Mutating a minibinder against an FG-GAP repeat protein

The target is an FG-GAP repeat protein from Alphaproteobacteria, possibly just one domain of it.

Target sequence: MSRAQRVCRAAWLVGTLLVGQSATADIEGAYYDIPTPVYGHGVLPGGEYAALGVRLSDGREIGVGLHEAVFEDTTPRLVDLDGDGSAEVIAVVSYFDRGAAVRIYDEIAAADDPKGTTVALVAETPPIGRRHRWLAVVGAADLDGDGAVEIAYIDRPHLARTLRVWRYREGRLEQVAELDGLTNHRIGERDIAGGIRHCGGAPEMIVADANWERLIAVTLTGGALNRRDIGPHLGRQSFANALAC

Starting binder sequence: MSKRRRVTIIADFLNKDNKVIGRLVNVGIEEDARKLATALAQRVIEGKFRLLLPELDHYKITVSPEEE

A model of the two together, with the target as the first chain:
């Protein structure tokens, strides 16, 4: 089957004037698929996955697989990281020999694709550095009001217990802050605790202290993280109450 | 009848910069895309393509009804 479509100036003029091809094929869903035992970290009861599925608004489904890595996460997250009204996918990958990283997948223009767009890796954080070193996403929001969205995760929630905050800007991730003594997951828990709440002031990352005794609210101001004890940890209900404001 | 719709199944093998460094193209039905995804997942995740595609970082499987 030959491609009859060999670059048509008239077609591009019509399509480009109104809406870019990426705007008509927004990401509308994502999921992990194809369970695999090859990595075997064993901290999530749902296991690890070989693939990320991405559903587009034009009916396409695109599968993403990894070389010598797995998806190790509870679920991918769809977040509008660049403020254009279309979501990107936040995924957590674990390299067999370098540990976990956050990957960002987005729909981008692709002139050689029949639909004019595809799903591509647009950014990644550095891997933690060794096998079976994981990270648990807290969430993503414009944490300091500067118009850029930050992504936050707990680096090694069972070991280091360090909150790290990464700023996303035009396909790049830059770490802007970190704070020790915070966690959001215990080995064997099916979900990740906490998240980001929006209670009328600056957004707050809601996590546990390292000993799971207190709930902690964390804000980002001027490149610094400020923690505030907001009460006892009383299980998932106390997180739900804090997130509801 | 909808289950017999022909699809083009493209697996693009990519480096970290999303450059296509290898490609498989199959024509089949939609169920064949999941079978391909499963078969590739085992081999790629285990590094079976390392010599052929030394820069491989990830792959994509795209299903298009363009060939229907």
């Amino acid at each position: 089957m030959s491609r009859a479509q060999r670059v048509c100036r008239a077609a591009w003029l019509v399509g480009t004037l109104l809406v870019g091809q990426s705007a008509t094929a927004d990401i509308e869903g994502a999921y992990y698929d194809i369970p695999t035992p090859v990595y075997g970290h064993g901290v999530l009861p749902g296991g690890e996955y070989a693939a990320l599925g991405v559903r587009l608004s034009d009916g396409r489904e695109i599968g993403v697989g990894l070389h010598e890595a797995v998806f190790e996460d509870t679920t991918p997250r769809l977040v509008d990281l660049d403020g254009d009204g279309s979501a990107e996918v936040i995924a957590v990958v674990s390299y067999f020999d370098r540990g976990a990283a956050v990957r960002i997948y987005d729909e981008i223009a692709a002139a050689d694709d029949p639909k004019g767009t595809t799903v591509a890796l647009v950014a990644e954080t550095p891997p933690i550095g060794r096998r079976h070193r994981w990270l648990a996403v807290v969430g993503a929001a414009d944490l300091d009001g500067d118009g850029a969205v930050e992504i936050a995760y707990i680096d090694r929630p069972h070991l280091a217990r360090t909150l790290r905050v990464w700023r996303y800007r035009e396909g790049r991730l830059e770490q802007v802050a970190e704070l020790d003594g915070l966690t959001n997951h215990r080995i064997g828990e099916r979900d990740i605790a906490g998240g980001i709440r929006h209670c009328g002031g600056a957004p707050e990352m809601i996590v546990a202290d390292a000993n799971w005794e207190r709930l902690i609210a964390v804000t980002l101001t001027g490149g610094a993280l400020n923690r505030r004890d907001i009460g006892p940890h009383l299980g998932r209900q106390s997180f739900a109450n804090a997130l509801a404001c | 009848m909808s289950k017999r719709r022909r699809v083009t199944i493209i697996a693009d093998f990519l480096n970290k910069d999303n450059k296509v460094i290898g490609r498989l193209v199959n024509v089949g039905i939609e169920e064949d895309a999941r079978k391909l995804a499963t078969a590739l997942a085992q081999r790629v995740i285990e590094g079976k393509f390392r010599l052929l595609l030394p820069e491989l970082d990830h792959y994509k499987i795209t299903v298009s009804p363009e060939e229907e």

All structures and effects here are a model's predictions, and none has been measured.

What does A37I+G47L do to target engagement? Probably weakens it greatly. In the binder's helix, position 37 only grazes target Ile34 as either alanine or isoleucine. Loop residue Gly47 brushes target His67 and Glu68, and leucine brushes only His67. These small shifts do not explain the loss. The loop may need glycine's flexibility, but neither mutation is tested alone. The parent sequence stays.

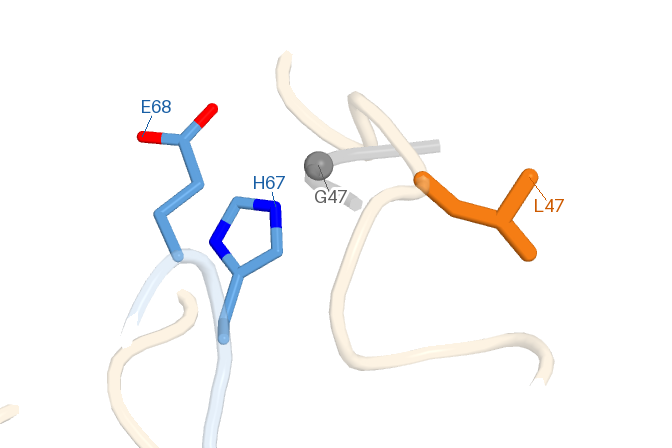
G47L near target His67 and Glu68, with the old side chain gray, the new one orange and target residues blue. Only one of the repeated predictions is pictured each time, with dashes for its possible hydrogen bonds; the text counts only contacts that most of the models share.

Is binding stronger or weaker with Y59E? Far weaker, by prediction. Tyr59, in the binder's third strand, packs against target Gly65 and shares a backbone hydrogen bond with it. With glutamate, the model finds no reliable placement for the binder. Glycine leaves an exposed stretch of backbone that a flat ring can cover, and a charged side chain may be a poor substitute. Tyrosine stays.

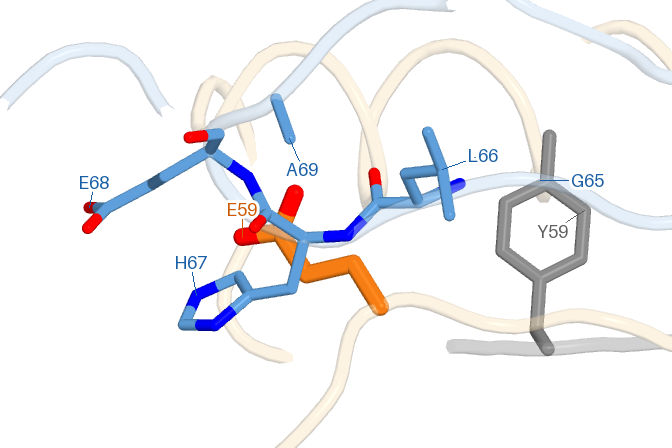
Y59E laid onto the earlier design's pose, with target residues Gly65 through Ala69.

Before ordering H58E, should we expect it to hurt binding? No, it is predicted to help. His58, in the same strand, packs against target Leu66 and Leu121. Glutamate keeps the Leu66 contact, forms a salt bridge with target Arg103 and hydrogen bonds to Tyr105. Binder Lys16 also ceases to crowd the like-charged Arg103, though it loses a salt bridge with target Glu124. Better charge pairing around Arg103 plausibly explains the gain. This mutant becomes the parent sequence.

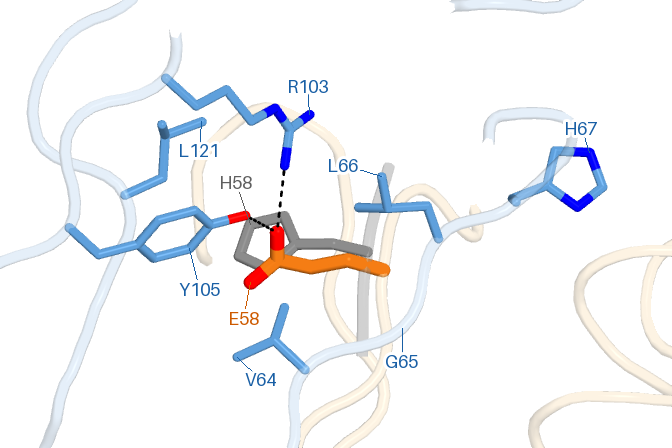
H58E with target residues including Leu66, Arg103, Tyr105 and Leu121.

Can you predict the consequence of R34Y+V44I? Probably weaker engagement. Both sit in the binder's helix. Arg34 forms a salt bridge with target Asp33, whereas tyrosine hydrogen bonds to that residue and packs against it. Val44 rests on target His67, and isoleucine reaches Leu66 too. The lost charge pair may outweigh the added packing, but the two effects cannot be separated. Neither mutation is kept.

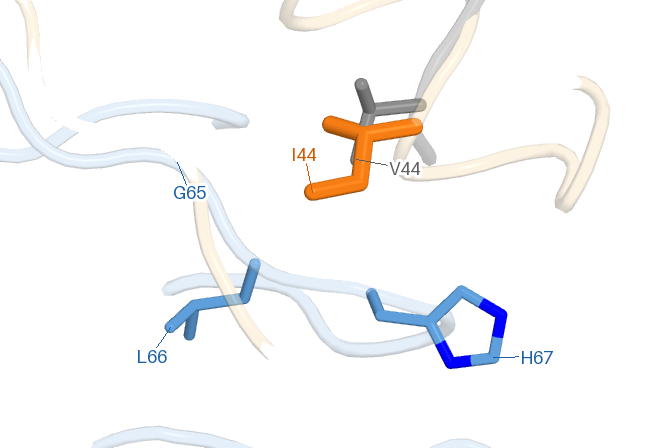
V44I beside target Gly65, Leu66 and His67.

Which word fits I61V, stronger or weaker? Neither; predicted binding is about equal. Binder Ile61, in the third strand, makes a backbone hydrogen bond with target Gly63, and so does valine. Both branched side chains suit a strand, and this contact has no need of the extra carbon. The parent sequence is unchanged.

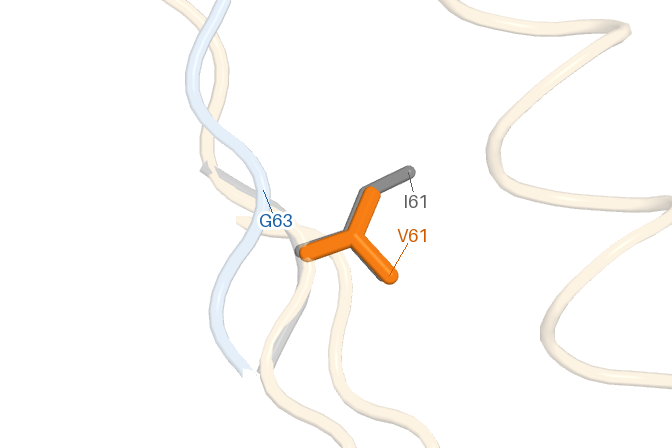
I61V opposite target Gly63.

Would Y59K hurt binding? Yes, it is expected to suffer badly. Where the binder's tyrosine lies against target Gly65, lysine leaves the model unsure how the proteins fit together. Both positive and negative charges have now done poorly here, suggesting that the trouble is losing the ring or introducing any charge. Tyr59 remains.

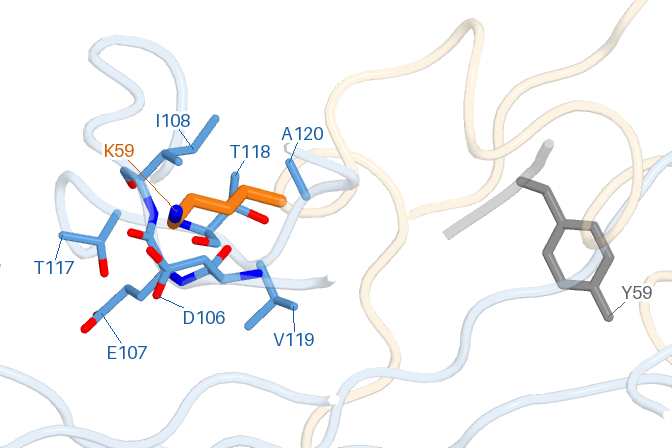
Y59K laid onto the earlier design's pose, with target Asp106 through Ile108 and Thr117 through Ala120.

What follows from Y59E now that the parent sequence carries Glu58? Probably much weaker engagement again. The tyrosine's packing and backbone bond with target Gly65 give way to no dependable binding arrangement. The neighboring salt bridge apparently cannot compensate, and the mutant is dropped.

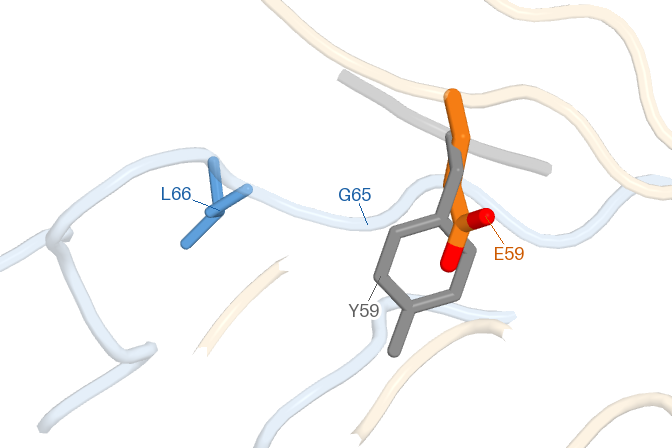
Y59E with target Gly65 and Leu66.

Stronger or weaker for R50K? About the same, in the model. Binder loop residue Arg50 packs against and hydrogen bonds to target His67, and forms a salt bridge with Glu68. Lysine keeps the charge but holds no lasting contact. These interactions seem to contribute little, perhaps because water competes for them. Arginine stays.

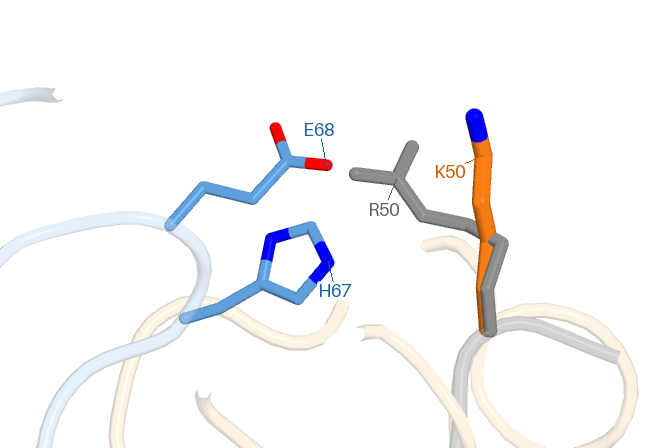
R50K near target His67 and Glu68.

Is Y59F a risk to binding? No, it is predicted to be essentially neutral. Phenylalanine preserves both the packing and the backbone bond with target Gly65. Set beside the glutamate and lysine mutants, this suggests that the aromatic ring matters while its hydroxyl is dispensable. With no clear gain, the parent sequence keeps tyrosine.

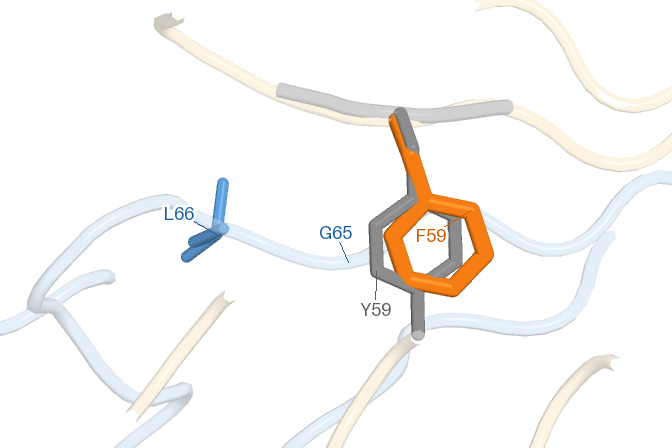
Y59F beside target Gly65 and Leu66.

How does L56S affect engagement? Probably very little. In the loop leading into the binder's third strand, leucine and serine each make only glancing contact with target His67. Binder Glu58 loses its hydrogen bond to target Tyr105, while binder Asp57 gains a backbone bond to His67. A large hydrophobic side chain seems unnecessary here, but the mutation is not adopted.

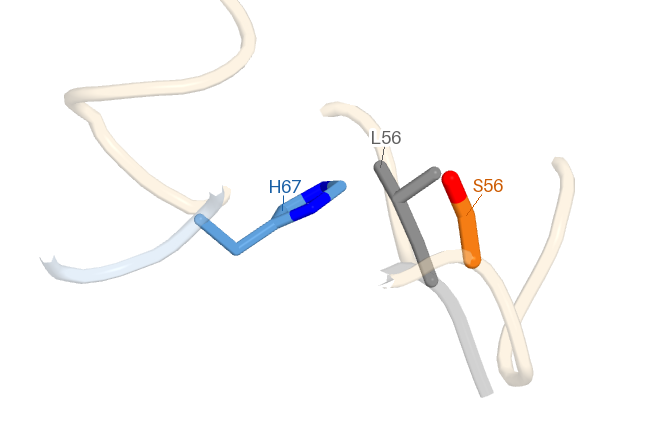
L56S near target His67.

Does P65L bind more strongly or more weakly? Much more weakly, the model predicts. Binder Pro65, at the far end of the third strand, packs against target Gly59, and leucine makes no persistent contact. Proline's compact ring may fit closely against glycine while also stiffening the strand's end. Proline is retained.

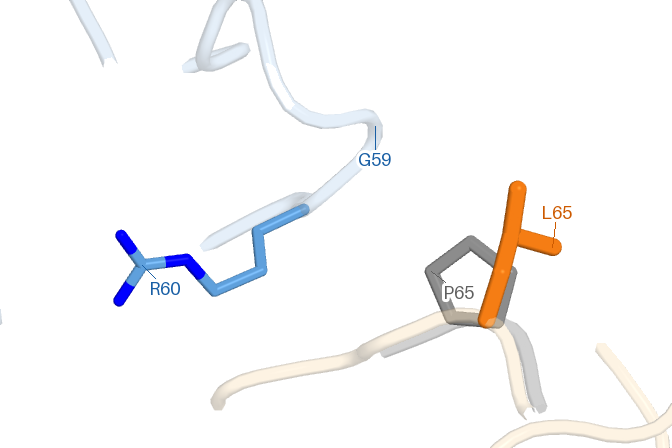
P65L with target Gly59 and Arg60.

If we order R23A, should we expect binding to suffer? Yes, the predicted loss is large. Arg23, in the binder's second strand, forms a salt bridge with target Asp112 that alanine cannot make. Binder Lys16 also ends up near the like-charged target Arg98 and Arg103, although it regains its bridge to Glu124. The lost pair and added repulsion may both contribute. The parent sequence keeps Arg23.

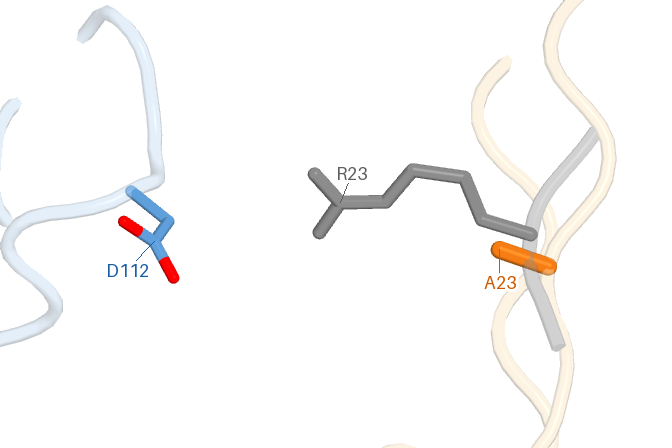
R23A near target Asp112.

What is your forecast for I45A+I61Y? Probably stronger engagement. In the binder's helix, Ile45 packs against target Val38, Ala50, Ala69, Val70 and Phe96, whereas alanine touches only Ala50. At position 61, tyrosine keeps the backbone bond with target Gly63 and adds packing against it. Binder Arg34 switches its salt bridge from target Asp33 to Glu61, and binder Thr38 meets target Ile34. The helix may be resettling as a second ring covers a glycine, but neither mutation can be credited alone. Both enter the parent sequence.

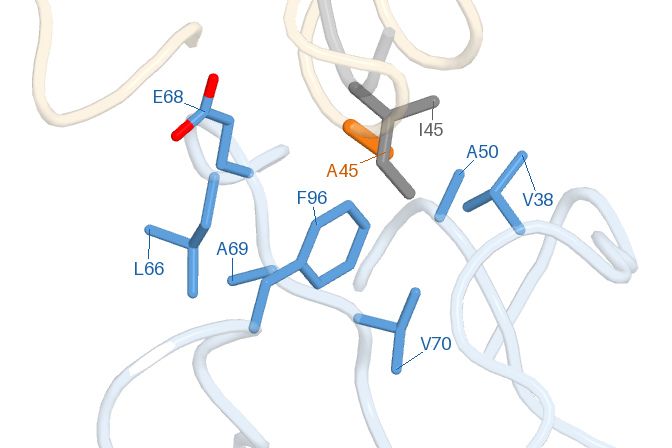
I45A with target residues including Val38, Ala50, Ala69, Val70 and Phe96.

Is V44H stronger or weaker? Far weaker, as modelled. Val44, in the binder's helix, now packs against target Leu66 and His67 and shares a backbone bond with Glu68. Histidine keeps the packing and hydrogen bonds to the backbone of Leu66, but the Glu68 bond goes, as does binder Ala45's contact with target Ala50. The larger, polar ring may push the helix out of place. Valine stays.

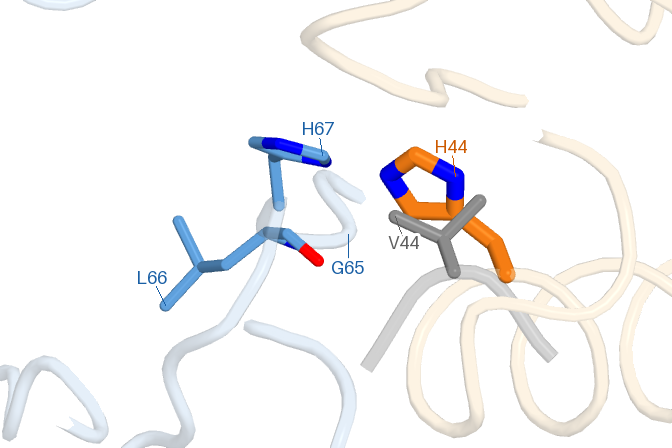
V44H beside target Gly65, Leu66 and His67.

Would E58H+Y59E hurt binding? Yes, severely, according to the prediction. In the parent sequence, Glu58 packs against target Val64 and Leu66 and pairs with Arg103, while Tyr59 bonds to the backbone of target Gly65. The mutant has no trustworthy placement on the target. It reverses a favorable mutation and adds one that was very damaging alone, so Y59E could be enough to explain the loss. Neither is kept.

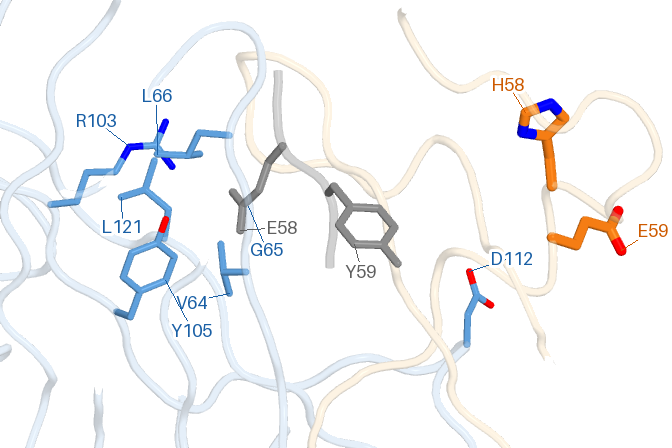
E58H+Y59E laid onto the earlier design's pose, with target residues including Val64, Gly65, Leu66 and Arg103.

The best design overall carries I45A+H58E+I61Y. It is predicted to bind far better than the starting binder, and the model is confident of its interface.

Final binder sequence: MSKRRRVTIIADFLNKDNKVIGRLVNVGIEEDARKLATALAQRVAEGKFRLLLPELDEYKYTVSPEEE

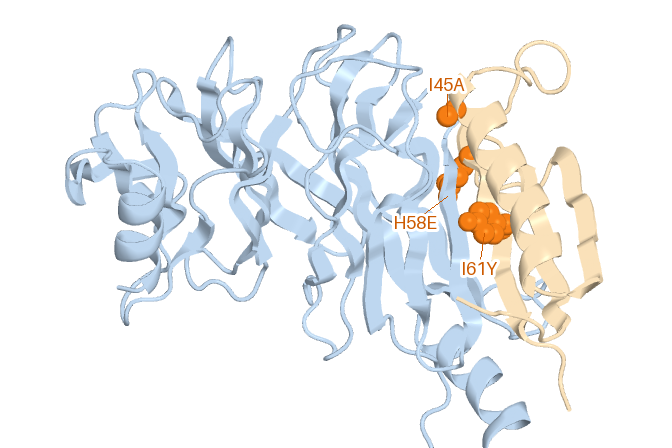
The final complex, with the target pale blue, the binder pale orange and side chains that differ from the start as orange spheres.

The predictions favor a binder strand that pairs with the target's backbone, with binder positions 57, 59, 61 and 63 bonding to target His67, Gly65, Gly63 and Glu61. Along this strand, they favor acidic residues at 57 and 58 beside target Arg103, an aromatic ring at 59 and proline at 65 against target Gly59. In the helix, valine suits position 44 against target Leu66 and His67, and alanine at 45 is favored together with tyrosine at 61. Arg23 appears worth keeping, although its bridge to target Asp112 is not among the final design's contacts. Positions 50 and 56 tolerate the substitutions tried.

The model argues most strongly against a charge at 59, histidine at 44, leucine at 65, alanine at 23 and the pair A37I+G47L, and less strongly against R34Y+V44I.